The starting design is a 63-residue minibinder that lays its first helix across the strands of a DUF3617 family protein from Acidithiobacillus, with its N-terminal loop extending the contact.

Target sequence: MRLVQTALIMLTLAGPVLVHAATLHRGEWKATTRAAQGVQETYTYCDRGRGWAELINHDAGASCSISHSTVIRSNGHVQFTDKCLLRTPPNGETTTQMHVDMQMSNRGRAFHATITGTGIAGGYQFPISEQVSGHYIGACHQGG

Starting design: DKKRRNRIVFILLQALIPLLEERKKNGSEKGRKIIRELIDFLRAAVDEDDRREVEIILRRILA

On helix 1, binder F10 rests on target T33, V39, Q40 and E41, while binder I11 meets target T96, F126 and I128. Binder R7 and Q14 both reach target E130, through a salt bridge and a hydrogen bond respectively. All structures and outcomes here are model predictions, and none has been checked by experiment. Substitutions always refer to the binder.

What does L38P do in helix 2? It is predicted to be neutral and is not kept. The leucine only grazes target A121 and Y124, and proline makes no lasting contact. Proline often disturbs a helix, but this position seems to have little interface to lose.

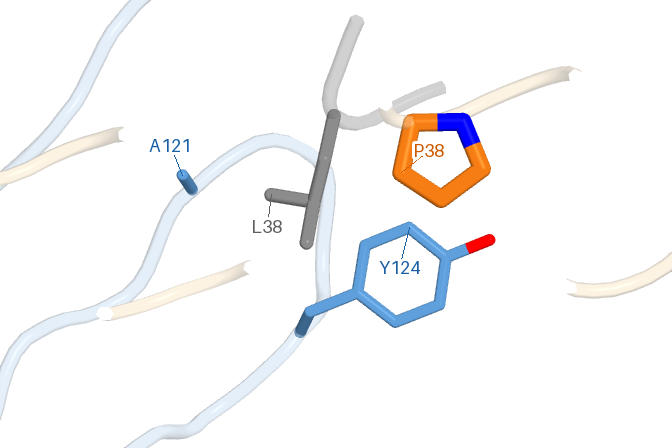
L38P beside target A121 and Y124, with the old side chain in gray, the new one in orange and target residues in blue. Each close-up shows one of several predicted models, with close polar atoms joined by dashes; the discussion ignores those that don't recur across predictions.

How does R5Y fare in the N-terminal loop? Computed binding goes up, making this the best design so far. Tyrosine keeps the packing and backbone hydrogen bond with target E41, but gives up arginine's salt bridge to it and a backbone bond to target N57. With no new contact, the gain has no evident explanation.

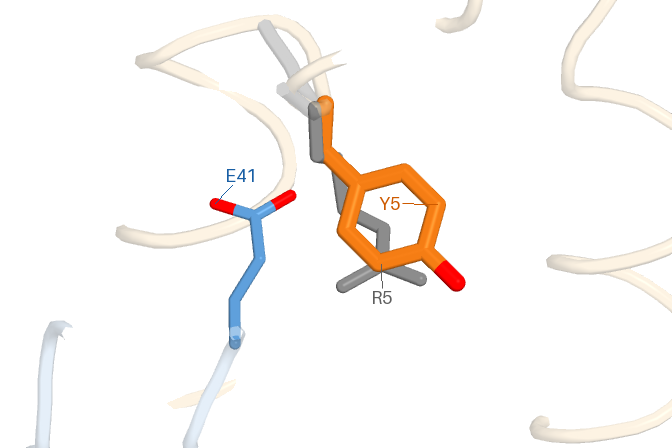
R5Y next to target E41.

With Y5 in place, what follows from I17M in helix 1? The mutant ranks lower. Methionine settles against target Q37, which isoleucine only brushed, while binder I8 loses its packing with target D59. The added contact may not repay the cost of ordering a more flexible side chain.

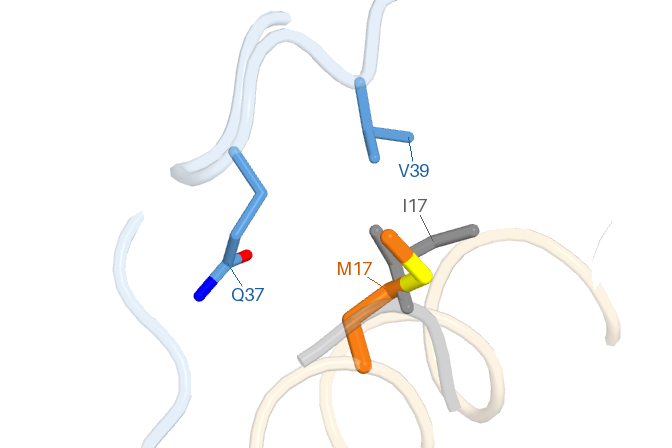
I17M with target Q37 and V39.

What about Q14R, in the middle of helix 1? It is predicted to be strongly deleterious, and the model cannot place the binder reliably. Glutamine hydrogen-bonds to target E130 and the backbone of target S129. Arginine might seem a natural partner for glutamate, but it is probably too long to reproduce that geometry.

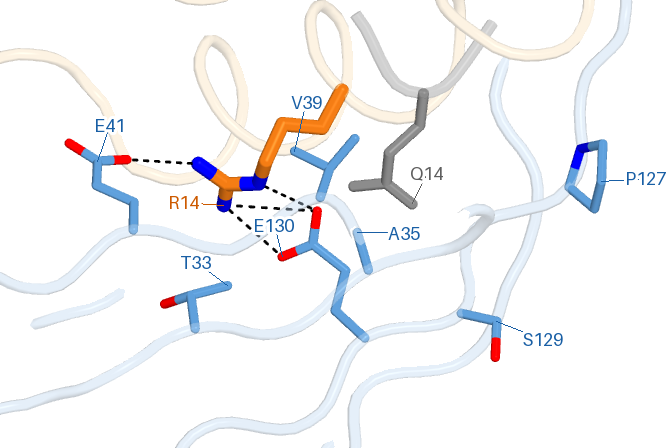
Q14R among target residues including A35, S129 and E130.

How does helix 1 take I11Y? The mutant is far less likely to bind, by the model, and has no dependable pose. Isoleucine fits among target T96, F126 and I128, a largely nonpolar patch that may lack room for a ring and its hydroxyl.

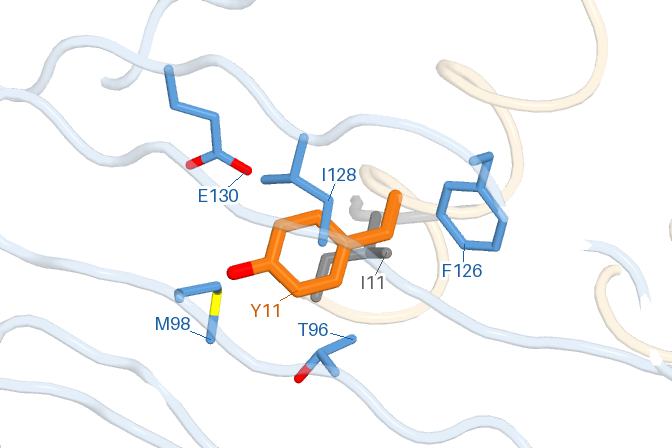
I11Y facing target T96, F126 and I128.

Back in the loop, what is the effect of N6A? It ranks higher and is carried forward. Neither side chain does more than skim the target near D59, but binder R4 gains packing with target L55 and H58 and a hydrogen bond to H58. The benefit may be indirect, with alanine letting the loop settle differently.

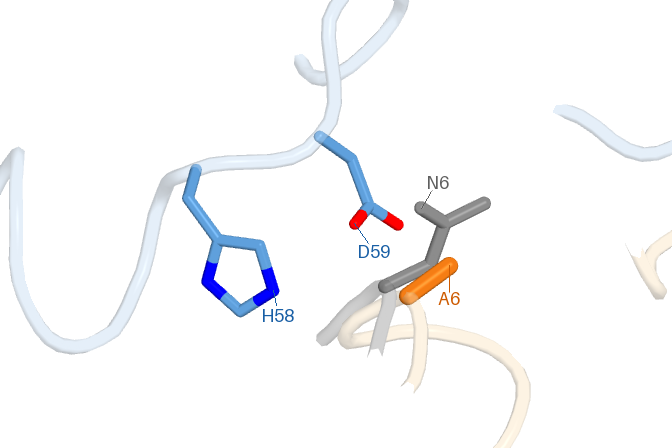
N6A near target H58 and D59.

What comes of A45M in helix 2? Computed binding goes down. Methionine reaches target T88, which alanine hardly met, but binder R4 loses its new contacts with target L55 and H58 and rests on target N57. That shift in the loop may outweigh the local gain.

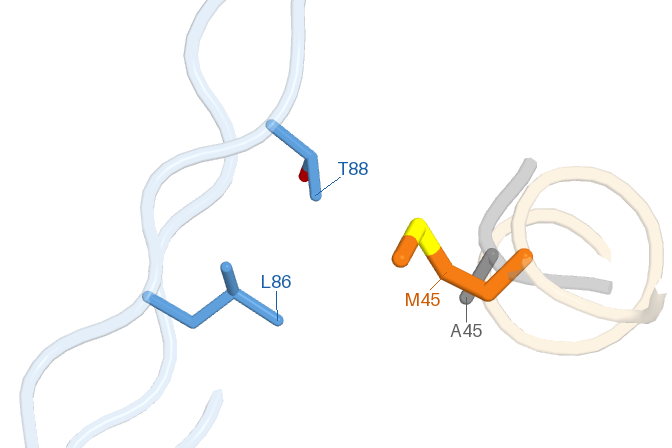
A45M beside target L86 and T88.

How does Y5K+A15F+P18T+L38M, spanning the loop and two helices, compare? It ranks below the best design so far. Lysine forms a salt bridge with target E41, phenylalanine adds contact with target A121, and threonine hydrogen-bonds to target Q37. However, methionine loses the packing that leucine now has with target A121 and Y124, and binder R4 leaves target H58. No single substitution can be blamed.

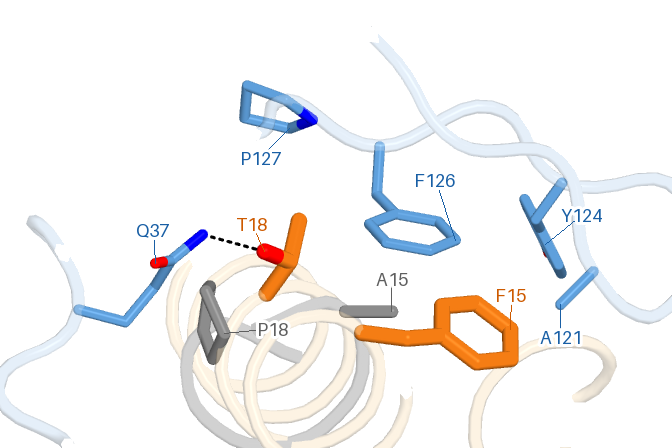
A15F and P18T with target Q37, A121, Y124, F126 and P127.

What happens with R7E, at the start of helix 1? Computed binding falls sharply, and no reliable pose emerges. Arginine lies against target I56 and pairs with target E130. Glutamate removes that salt bridge and would probably be repelled by both target E130 and D59.

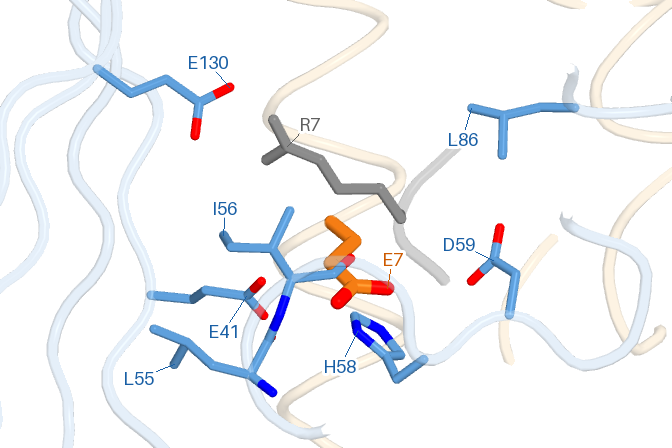
R7E laid onto the earlier design's pose, near target I56, D59 and E130.

Further along that helix, how does L13F do? It is predicted to be deleterious. Leucine sits against target V39, whereas the larger phenylalanine scarcely reaches it, and binder R4 again loses target H58. A flat ring seems to fit this spot less well than a branched chain.

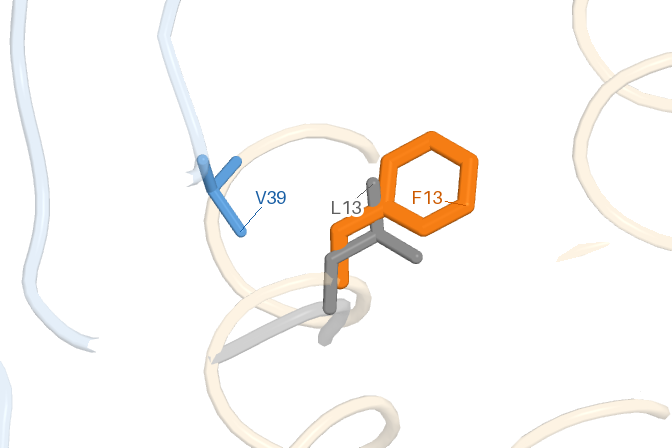
L13F beside target V39.

What if position 7 becomes aromatic, as in R7F? The mutant ranks far lower, with its placement uncertain. Phenylalanine brings no repelling charge, yet like glutamate it cannot form a salt bridge with target E130. Together, the two mutants suggest that this pairing matters and that bulk cannot replace it.

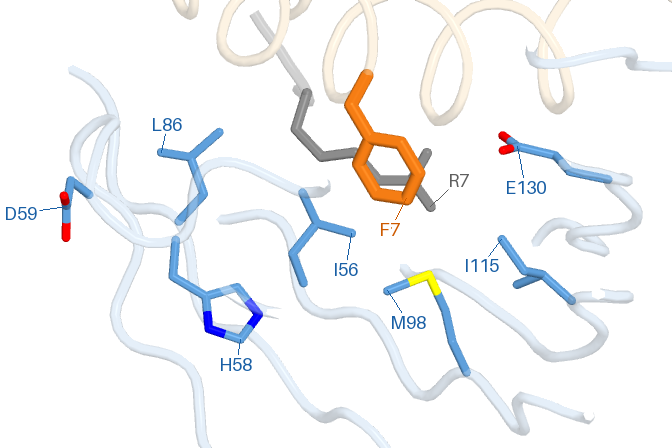
R7F among target residues including I56, D59, M98 and E130.

What is the result of R4N+I11T+L13S+I34S? By the model, this mutant is much less likely to bind, and it finds no convincing pose. Small polar residues replace binder I11, L13 and I34, which covered target F126 and I128, V39, and Y124 respectively. The arginine that bonded to target E54, L55 and H58 also goes. Lost hydrophobic packing is a plausible cause, though the effects cannot be separated.

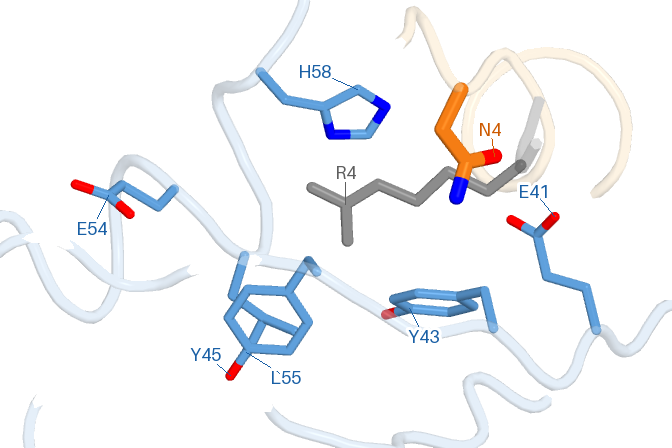
R4N laid onto the earlier design's pose, with target Y43, E54, L55 and H58.

What does adding a hydroxyl through F10Y do in helix 1? Computed binding drops steeply. Tyrosine hydrogen-bonds to the backbone of target T33 but loses phenylalanine's packing with target R34, A35, Q40 and E41. Accommodating the hydroxyl appears to pull the ring out of a close fit.

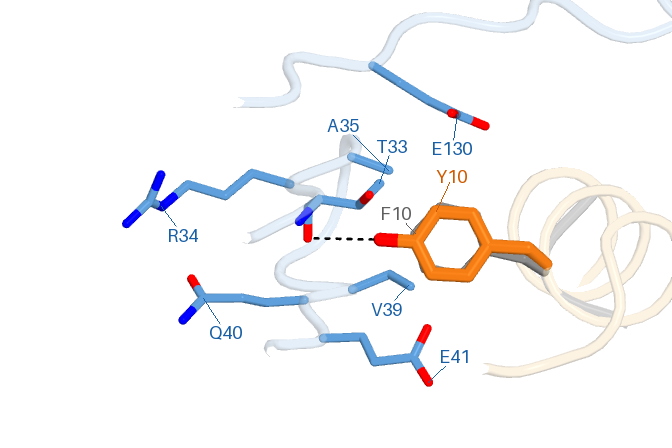
F10Y against target T33, R34, A35, V39, Q40, E41 and E130.

Returning to position 14, how does Q14L fare? It ranks much lower, and the model settles on no trustworthy arrangement. Leucine is close to glutamine in size but cannot make its side-chain hydrogen bonds to target S129 and E130. Taken with Q14R, this suggests that the site needs both polarity and a particular reach.

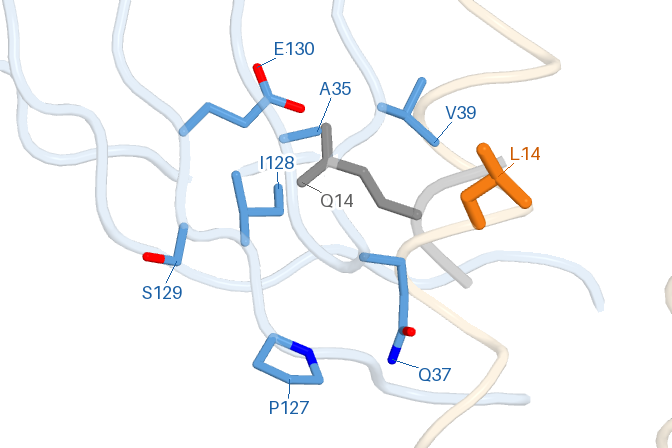
Q14L near target A35, Q37, S129 and E130.

Where does Y5V+I8A+E37W+L38T lead? The combination is predicted to be strongly deleterious, and the binder docks differently. Binder positions 5 and 8 leave target E41 and L86 for the area around target Y124. Tryptophan occupies target T96 and I128, formerly covered by binder I11, while threonine has no stable partner. Smaller anchors and a new large ring may jointly encourage the move.

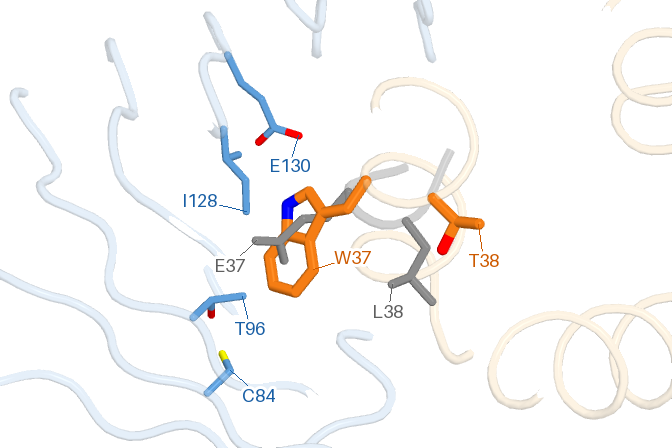
E37W and L38T, with the old binder laid onto the new pose, near target C84, T96, I128 and E130.

And R4M+Q14P+I17T+E37S? Computed binding is far lower, with no well-defined pose. The hydrogen-bonding side chains of binder R4 and Q14 both disappear, and proline may distort helix 1. The earlier mutants at position 14 make Q14P a likely contributor, though it is not isolated here.

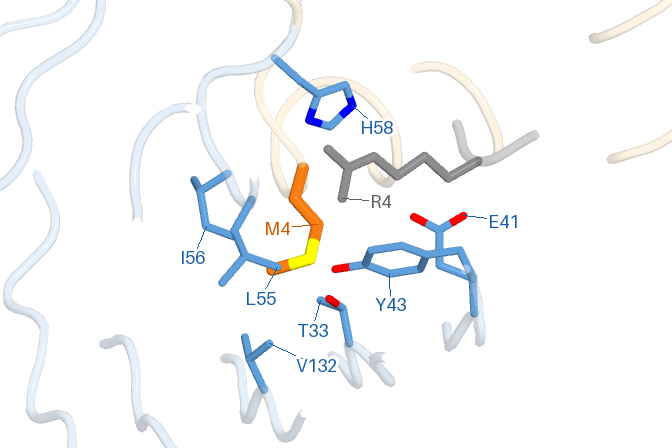
R4M laid onto the earlier design's pose, beside target Y43, L55 and H58.

What does E37Q alone change in helix 2? The ranking is essentially unchanged, so the glutamate stays. Glutamine makes fuller contact with target G122, while binder R4 loses its bond to target E54 and its packing with target L55. The charge at binder position 37 seems to matter little.

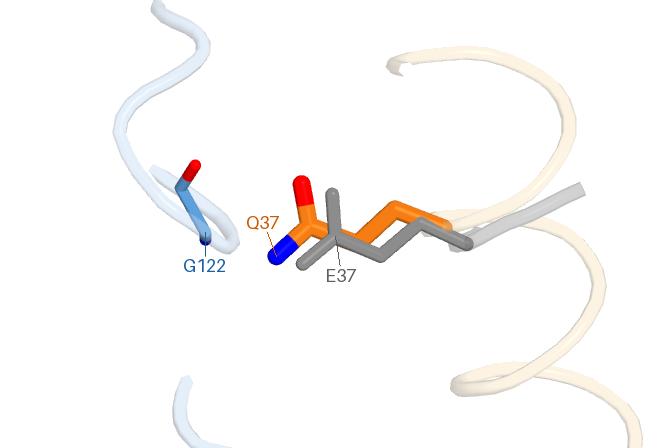
E37Q next to target G122.

How does P18H+N26G+I34Y+A44E turn out? It is predicted to be beneficial, and all four substitutions are kept. In helix 1, histidine trades proline's contact with target Q37 for packing with target F126 and P127 and a hydrogen bond to the backbone of target Q125. In helix 2, tyrosine keeps isoleucine's contact with target Y124, adds target A121 and G122, and bonds to the G122 backbone. Binder G26 and E44 make no persistent contact, and binder D1 comes close to the like-charged target E28. The two new rings, or the removal of a helical proline, could explain the gain, but none is tested alone.

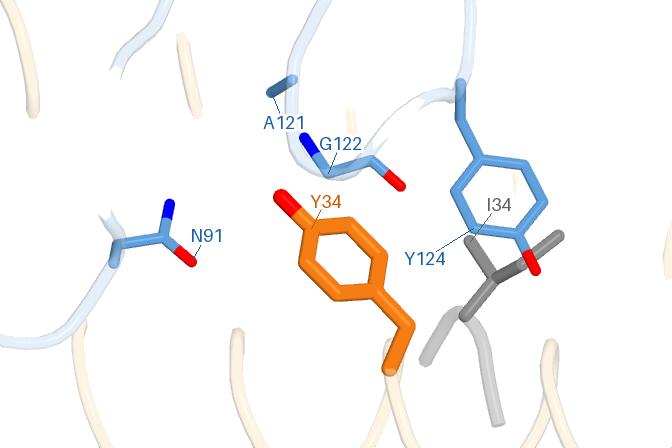
I34Y with target N91, A121, G122 and Y124.

The best design overall is therefore R5Y+N6A+P18H+N26G+I34Y+A44E. It ranks far above the start, and its interface is predicted with confidence.

Final design: DKKRYARIVFILLQALIHLLEERKKGGSEKGRKYIRELIDFLREAVDEDDRREVEIILRRILA

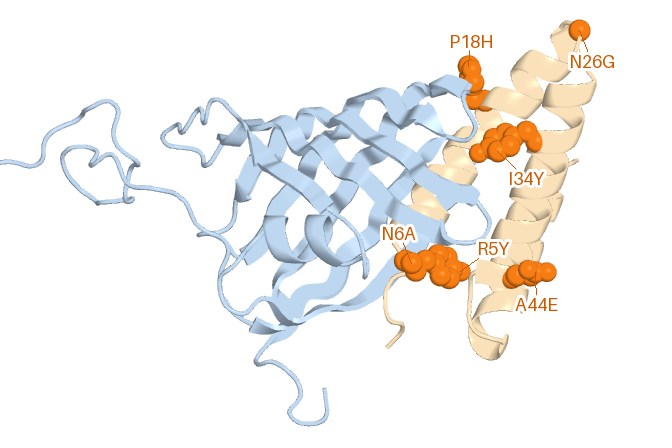
The whole final complex, with the target in pale blue, the binder in pale orange and side chains that differ from the start as orange spheres.

For this target, the predictions favor a helix that combines closely fitted nonpolar side chains with polar partners for target E130. Binder F10 covers the strands around target T33 and V39, I11 meets target F126 and I128, and I8 and L13 add branched packing at target L86 and V39. Binder R7 supplies the positive charge for target E130, while Q14 hydrogen-bonds to both that glutamate and the target S129 backbone.

Around this core, the model prefers tyrosine at binder position 5 and alanine at 6. It also favors a set of substitutions that includes H18 and Y34, rings that both pack and hydrogen-bond along target A121 to P127. The changes to avoid, by the same predictions, are replacing binder R7 or Q14, putting tyrosine at 10 or 11, and enlarging or lengthening the side chains at 13, 17 or 45 merely to add contact.